# Side-chain edits to an antibody against a histidine kinase domain

The target is a histidine kinase dimerisation/phosphoacceptor domain-containing protein from Alienimonas, possibly just one domain of it.

Target sequence: MSLPPASPDPDRLRQLGHDVKTYLGIVTMGLELLPALRDDPAQFDAMLAEIRSEGIAPLRELVAELAGDAAA

Starting antibody Fv: VH: QVQLQESGPGLVAPSQSLSITCTVSGFSLSDQLVNWVRQPPGKGLEWLGMIWIDGSADYNSALKSRLSISKDNSKSQVFLKMNSLHTDDTARYYCARTDLFALGYWGQGTTLTVSS VL: DIVLTQSPASLSASVGETVTITCRASGNVKNKLAWYQQKQGKSPQLLVYYASKLADGVPSRFSGSGSGTQYSLKINSLQPEDFGSYYCQHLYNAPYTFGGGTKLEIK

The two are predicted to dock like this:
């Protein structure tokens, strides 16, 4: 399943690891917050949109980069 | 019932290393994020770092070269190590759990004095 | 790194007054802003999370507000037990910095 390893730039690997944690953190903590916002539809929708745009979407972009750009 | 408790050496000489342990109960370290925060006497709160579920950590930018945070999930313990201690590192050290983009549960803290 | 500037640094007020403490962020923290109360010799306690949500057990005389880079904690009808220090913190991105604190003294 995994791609053959390239000779990655150490700085790129550190940044990739940090980015993944950041995006996953937004998803995880955002989902934990949603029940507390259920009586506030504007904030509920805003947090859900943030989970999508700042968590899920960037994670999807990183996965696409890894699958399509093994040289990176 | 969520509980965090810090334990450390109390008194350490300058230039030595510090190791403080946060023992947690009522939750699993495989599910929750734990922070370290310190407070020098009479001063404000200073965030030191946070350990992620996978065991990696983020750190205070000014202290990063001297800090290491690790954990042992099976022992329910989080560890703070700080090298090259100065007297300015004298403070109360807290561990705290991240909840809802906040630090919802705090330990009582343990005092470290750095003195010759 | 996002810097939080808290004001005032100290404040004296009488029982029954309303006080407001402000927290200004050097960048947008998107409501990931918490407020803590710390009484002398005790651990901090969460008052407000997500800018405006009260933590369980916190009296309704406390309220948080704001967005973007400007946030406030308001205490209505100040009580003697509200004496202590107050800190803001953002949890938008690491490092998760604290404001410098506000010491509230009751006259």
């Amino acid at each position: 399943m995994s791609l053959p390893p390239a000779s990655p730039d150490p700085d790129r690997l550190r940044q990739l690891g940090h980015d993944v944690k950041t995006y996953l953190g937004i998803v995880t903590m955002g989902l934990e917050l949603l029940p507390a916002l259920r009586d506030d539809p504007a904030q509920f929708d805003a947090m859900l949109a943030e989970i999508r745009s700042e968590g899920i979407a960037p994670l999807r972009e990183l996965v696409a980069e890894l699958a399509g750009d093994a040289a990176a | 019932q969520v509980q965090l408790q810090e334990s450390g050496p109390g008194l350490v000489a300058p230039s030595q290393s510090l190791s403080i342990t946060c023992t947690v109960s009522g939750f699993s370290l495989s599910d929750q994020l734990v922070n370290w925060v310190r407070q020098p006497p009479g001063k404000g709160l200073e965030w030191l770092g946070m350990i992620w579920i996978d065991g990696s950590a983020d750190y205070n930018s000014a202290l990063k070269s001297r800090l290491s945070i690790s954990k042992d999930n099976s022992k329910s313990q989080v560890f703070l190590k700080m090298n090259s201690l100065h007297t300015d590192d004298t403070a109360r050290y807290y561990c705290a759990r991240t909840d809802l983009f906040a630090l919802g549960y705090w330990g009582q803290g343990t005092t470290l004095t750095v003195s010759s | 790194d996002i810097v939080l500037t808290q004001s005032p640094a100290s404040l004296s007020a009488s029982v029954g007054e309303t006080v407001t403490i402000t927290c200004r962020a050097s960048g947008n923290v998107k409501n990931k802003l918490a407020w803590y109360q710390q009484k002398q010799g005790k651990s901090p306690q969460l008052l407000v999370y997500y800018a405006s949500k009260l933590a369980d057990g916190v009296p309704s005389r406390f309220s948080g507000s704001g967005s973007g880079t400007q946030y406030s904690l308001k205490i209505n009808s100040l009580q003697p037990e509200d004496f202590g220090s107050y800190y803001c913190q953002h949890l938008y991105n690491a490092p998760y910095t604290f404001g410098g604190g506000t010491k509230l003294e009751i006259k």

The prefixes H: and L: mark the binder's heavy and light chains, and residues without a prefix belong to the target. Numbering is sequential along each chain. Every structure and binding verdict here comes from computation, and none from measurement.

The site is mostly helical. Its nonpolar middle includes Met29, Gly30, Leu33, Ala36, Leu37 and Met47, which the starting binder meets with CDR-H3, L:Tyr49 and L:Tyr50. CDR-H2 lies near His18 and Lys21, while light-chain lysines face the acidic Asp40, Glu50 and Glu54.

Each mutant is built from and compared with the current lead, initially the starting design.

## L:K30R

The binder is changed by L:K30R, with no net effect on predicted binding. In CDR-L1, L:Lys30 forms a salt bridge with Glu54, and arginine does the same. Either positive group seems adequate for this pairing, and the lead keeps lysine.

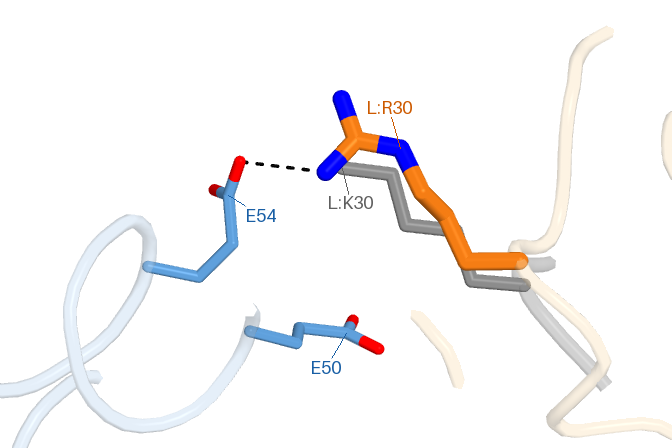
L:K30R near Glu50 and Glu54, with the old side chain gray, the new one orange and target residues blue. Only one of the repeated predictions is pictured each time, with dashes for its possible hydrogen bonds; the text follows the consensus of the predictions, so the two can differ.

## L:K32R

Against the current lead, the computed outcome for L:K32R is a wash. L:Lys32, also in CDR-L1, pairs with Glu50. Arginine's broader charged group reaches Glu54 as well, but an extra salt bridge need not pay when charged groups must shed water to form it.

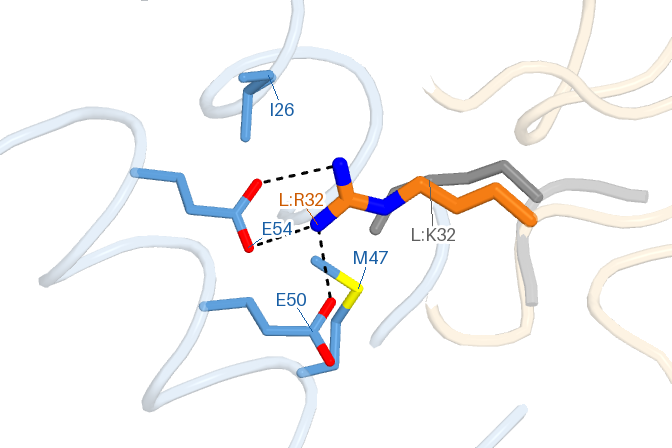
L:K32R with Ile26, Met47, Glu50 and Glu54.

## L:S52F

L:S52F appears inconsequential for modelled binding. In CDR-L2, serine only grazes Gln43, whereas phenylalanine rests against it. However, L:Tyr50 loses its own contact with Gln43, and L:Lys53 trades its Asp40 salt bridge for a hydrogen bond to the Ala36 backbone. The gains and losses may cancel.

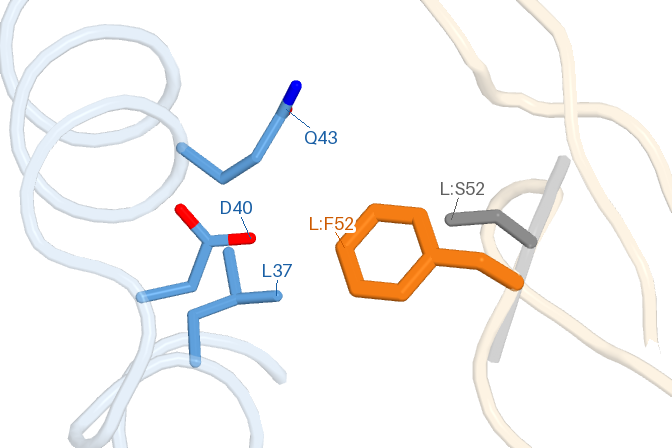
L:S52F with Leu37, Asp40 and Gln43.

## L:K32M

The L:K32M mutant is predicted to grip the target more tightly, and it becomes the current lead. Methionine gives up the Glu50 salt bridge and settles against Ile26. H:Phe101 also reaches Ile26, and L:Tyr92 lies against Glu54, although L:Lys53 loses Asp40.

Since neither lysine nor arginine does as well, this position probably suits a flexible, uncharged chain that can cover nonpolar surface. A nearby acid does not always call for a positive partner.

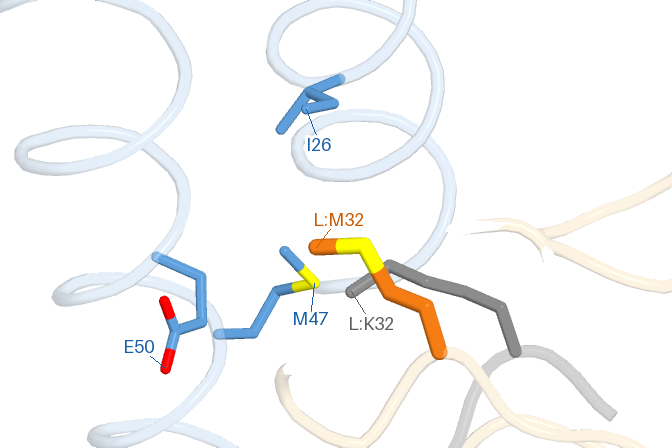
L:K32M with Ile26, Met47 and Glu50.

## L:Y92N

For L:Y92N, predicted affinity is sharply down. L:Tyr92 in CDR-L3 both lies against Glu54 and hydrogen-bonds to it. Asparagine is polar too, but lacks the ring's reach and surface, which may be what matters. The mutant yields no reliable model of the complex, so its contacts cannot be read.

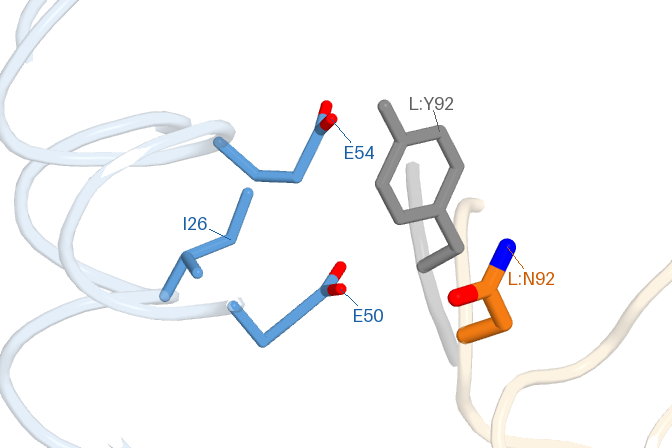
L:Y92N with Ile26, Glu50 and Glu54.

## H:F101Y

The edit H:F101Y enhances predicted binding and gives a new lead. This CDR-H3 ring keeps Met29, Gly30, Leu33 and Met47 but lets go of Ile26. Glycine has no side chain, so Gly30 leaves room for a flat ring against the helix.

CDR-H2 rearranges too. H:Trp52 moves from Lys21 to Gly25, and a backbone hydrogen bond from H:Ala57 replaces the bonds that H:Asp54 and H:Ser56 make to Lys21. H:Asp99 approaches the like-charged Glu32. The new hydroxyl shows no target partner, so its benefit may be indirect.

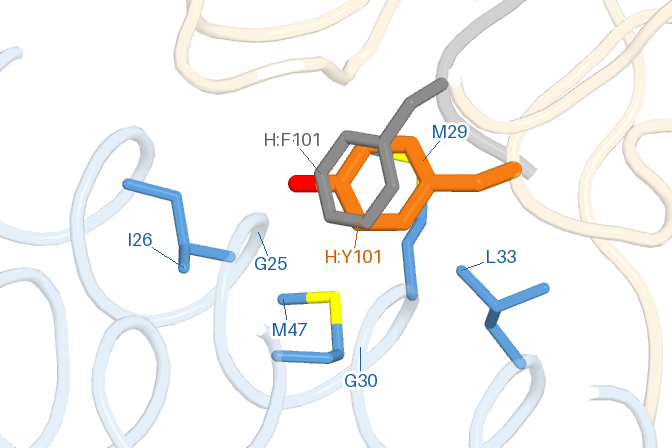
H:F101Y with Ile26, Met29, Gly30, Leu33 and Met47.

## H:Y101I

Compared with the current lead, H:Y101I is a predicted loss. Isoleucine retains Met29 and Leu33 but misses Gly30 and Met47. The backbone hydrogen bond from H:Leu100 to Glu32 also goes, as does the contact L:Met32 now has with Glu50. A short, branched side chain apparently cannot span this patch, so tyrosine stays.

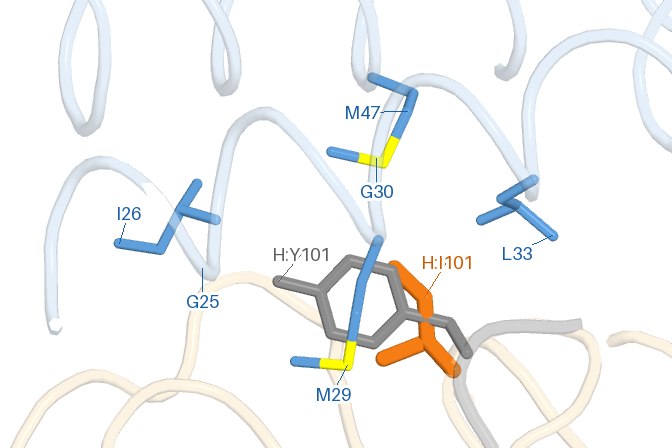
H:Y101I with Met29, Gly30, Leu33 and Met47.

## H:Y101W

H:Y101W appears strongly detrimental to computed binding. Tryptophan touches everything tyrosine does, plus Ile26, and H:Met50 reaches Met29. Yet the backbone hydrogen bonds from H:Ala57 to Lys21 and from H:Leu100 to Glu32 are lost. The larger ring may disturb how the neighbouring loops sit: covering more surface does not guarantee a better fit.

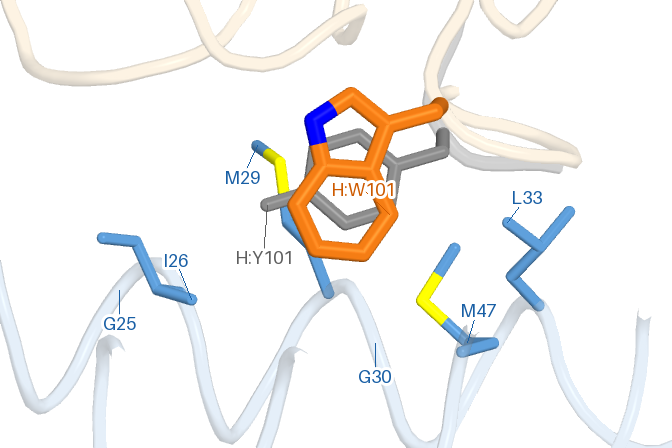
H:Y101W with Ile26, Met29, Gly30, Leu33 and Met47.

## L:N93L

The L:N93L mutant is expected to hold the target about as tightly as the lead. L:Asn93 in CDR-L3 just brushes Thr22. Leucine brushes Thr22 and Ile26, while L:Tyr96 loses Met29. Such glancing contact probably buries too little of the leucine to help.

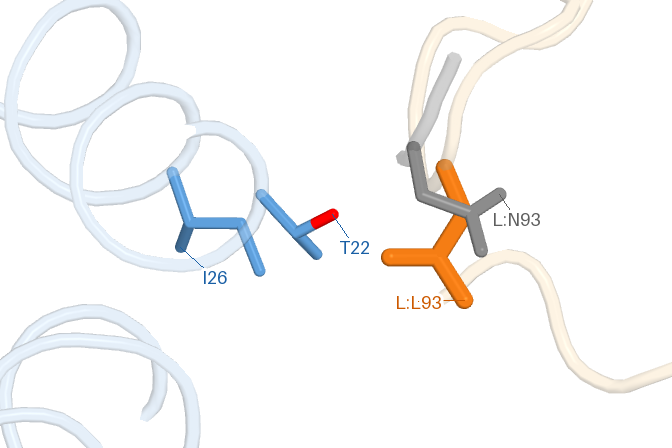
L:N93L with Thr22 and Ile26.

## L:Y49D

With L:Y49D, predicted affinity falls steeply. L:Tyr49 is a framework residue, but its ring lies directly against Leu33 and Ala36. Aspartate removes that cover and would put a charge beside nonpolar groups, a likely penalty. No dependable bound arrangement emerges for this mutant.

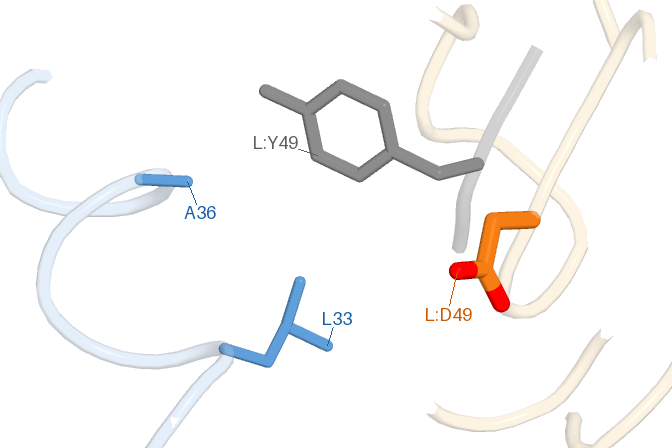
L:Y49D with Leu33 and Ala36.

## H:L100V

The edit H:L100V severely impairs modelled binding. In CDR-H3, leucine contacts Leu33 while its backbone hydrogen-bonds to Glu32. Valine touches both residues but loses that bond. L:Met32 also leaves Glu50, and L:Tyr50 loses its hydrogen bond to the Met47 backbone.

New hydrogen bonds from H:Ser56 and H:Tyr101 do not compensate. Valine is shorter and branches closer to the backbone, which may reseat the loop, though the contacts hardly explain so large a drop.

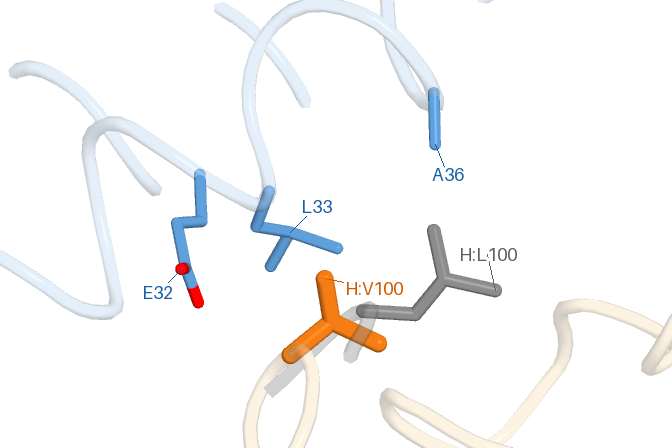
H:L100V with Glu32, Leu33 and Ala36.

## L:N93D

Relative to the current lead, L:N93D comes out even in the prediction. Aspartate turns a faint contact with Thr22 into a close one and hydrogen-bonds to His18 and Thr22. At the interface edge, these bonds may merely replace bonds to water.

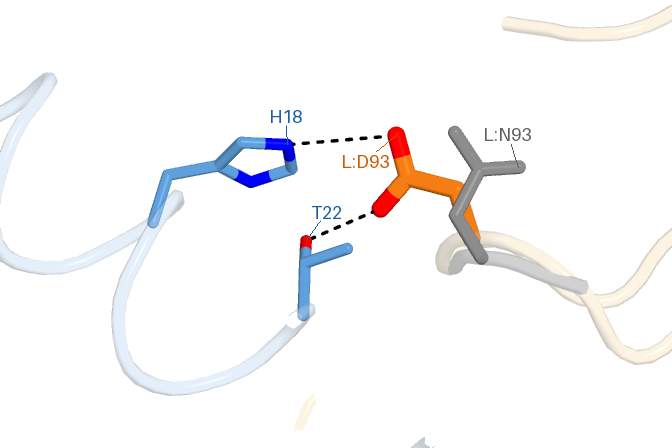
L:N93D with His18 and Thr22.

## H:S56R

H:S56R appears harmful to predicted binding. This CDR-H2 serine only skims Lys21, and arginine finds no lasting partner. The binder moves on the target: H:Trp52 leaves Gly25 for Met29, H:Ile53 meets Glu32, and H:Ala57 loses its bond to Lys21. A bulky positive group may be unwelcome near that lysine.

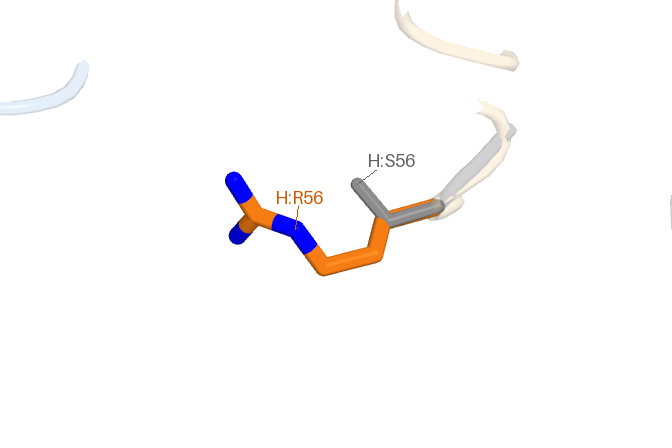
H:S56R, with the old binder laid onto the new pose and no target residue close enough to be drawn.

## L:K30R in a changed background

On the lead carrying L:K32M and H:F101Y, the L:K30R mutant is predicted to bind more tightly, and it takes over as lead. Here L:Lys30 already forms salt bridges with Glu50 and Glu54 and lies against Glu50. Arginine keeps all this and lies against Glu54 as well.

The same edit is neutral in the starting design. Perhaps the removal of L:Lys32 frees both acids for arginine's broad head group, but the backgrounds also differ at H:101, so the cause is not isolated.

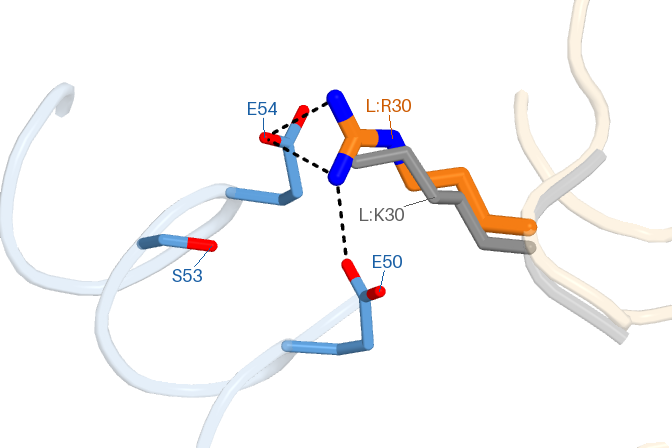
L:K30R with Glu50, Ser53 and Glu54.

## H:Q32K

For H:Q32K, predicted affinity is flat. This CDR-H1 glutamine has no persistent contact with the target, and lysine only grazes Glu32. Elsewhere, H:Asp58 gains a salt bridge with Lys21. The new charge is complementary to Glu32 but probably too peripheral to matter.

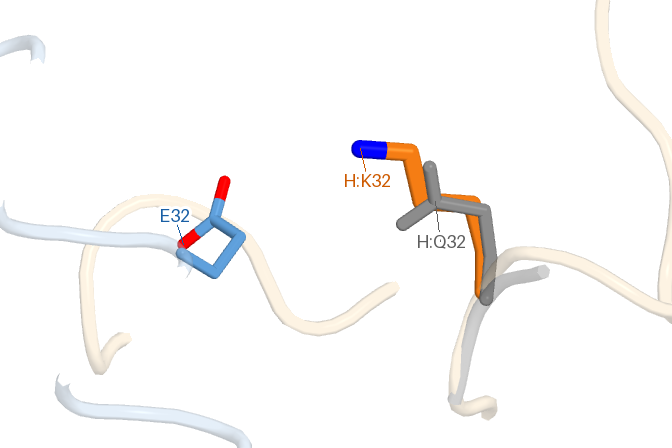
H:Q32K with Glu32.

## L:N93R

The edit L:N93R leaves computed binding essentially unchanged. Where asparagine brushes Thr22, arginine lies against it and forms a salt bridge with Glu54, an acid that L:Arg30 and L:Tyr92 already engage. With nonpolar, acidic and basic replacements all neutral, this position seems to contribute little.

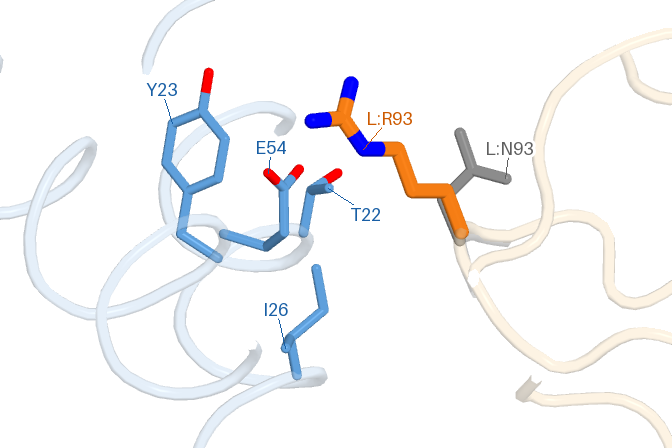
L:N93R with Thr22, Tyr23, Ile26 and Glu54.

## H:Y101F

Set against the current lead, H:Y101F is a loss in predicted binding. Phenylalanine keeps tyrosine's contacts and regains Ile26. CDR-H2 returns to its side-chain contacts with Lys21, while the backbone hydrogen bonds of H:Ala57 and H:Leu100 disappear.

This reversal confirms the modelled preference for the hydroxyl. Isoleucine, tryptophan and phenylalanine all lose the bond from H:Leu100 to Glu32, suggesting that tyrosine helps position the loop.

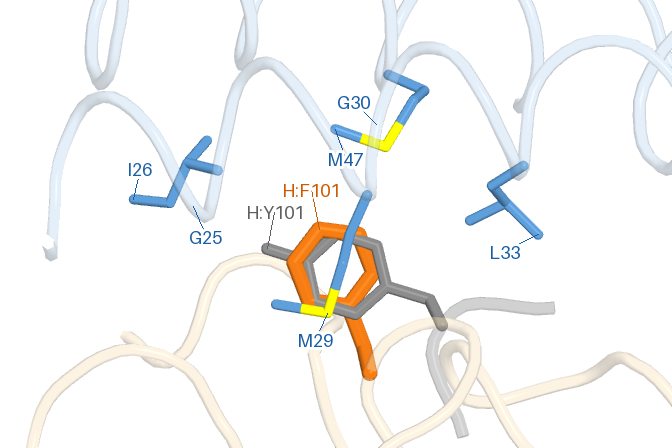
H:Y101F with Ile26, Met29, Gly30, Leu33 and Met47.

## L:Y49I

L:Y49I appears very damaging to modelled binding. Tyrosine covers Leu33 and Ala36, whereas isoleucine scarcely reaches Leu33. Across the interface, H:Trp52 leaves Gly25 and H:Ala57 loses its bond to Lys21. Taken with the aspartate mutant, this suggests that nonpolar character is insufficient and that the ring's reach and shape matter.

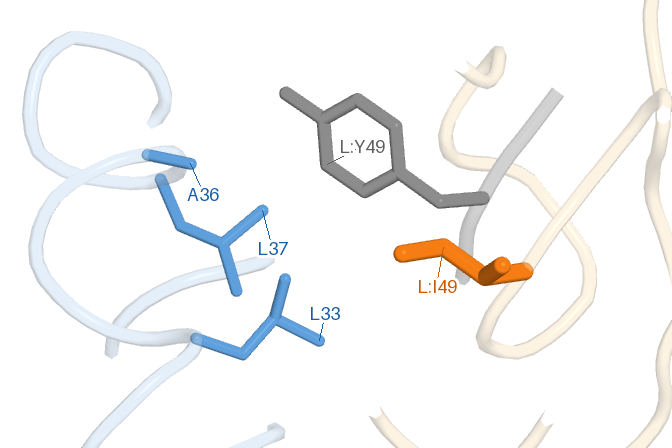
L:Y49I with Leu33, Ala36 and Leu37.

## The resulting design

The best design carries L:K32M, H:F101Y and L:K30R. It is predicted to bind far better than the start, with a confidently modelled interface.

Final sequence: VH: QVQLQESGPGLVAPSQSLSITCTVSGFSLSDQLVNWVRQPPGKGLEWLGMIWIDGSADYNSALKSRLSISKDNSKSQVFLKMNSLHTDDTARYYCARTDLYALGYWGQGTTLTVSS VL: DIVLTQSPASLSASVGETVTITCRASGNVRNMLAWYQQKQGKSPQLLVYYASKLADGVPSRFSGSGSGTQYSLKINSLQPEDFGSYYCQHLYNAPYTFGGGTKLEIK

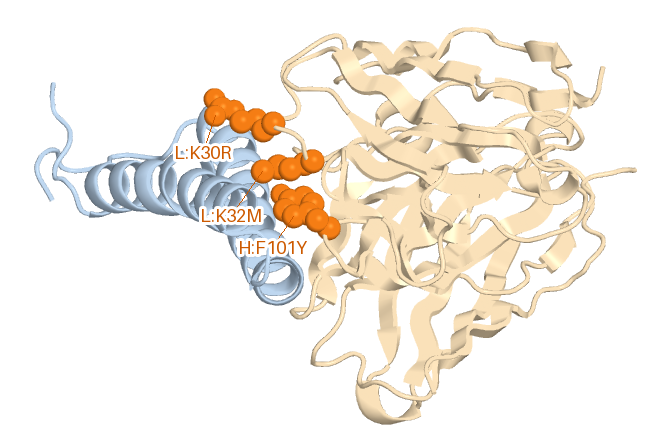
The whole final complex, with the target pale blue, the binder pale orange and side chains that differ from the start as orange spheres.

## What this target wants

The predictions favor well-fitted cover of the nonpolar middle: tyrosine at H:101 over Met29, Gly30, Leu33 and Met47, leucine at H:100 beside Glu32 and Leu33, and tyrosine at L:49 over Leu33 and Ala36. L:Tyr50 also contacts this patch, though no edit tests it.

At the acidic edge, they favor tyrosine at L:92 and uncharged methionine at L:32. With L:Met32 and H:Tyr101 in place, arginine at L:30 is the preferred partner for Glu50 and Glu54.

They disfavor smaller side chains at L:49, L:92 and H:100, phenylalanine, isoleucine or tryptophan at H:101, and arginine at H:56 near Lys21. The edits at L:52, L:93 and H:32 are tolerated but bring no predicted gain, even when they add contacts.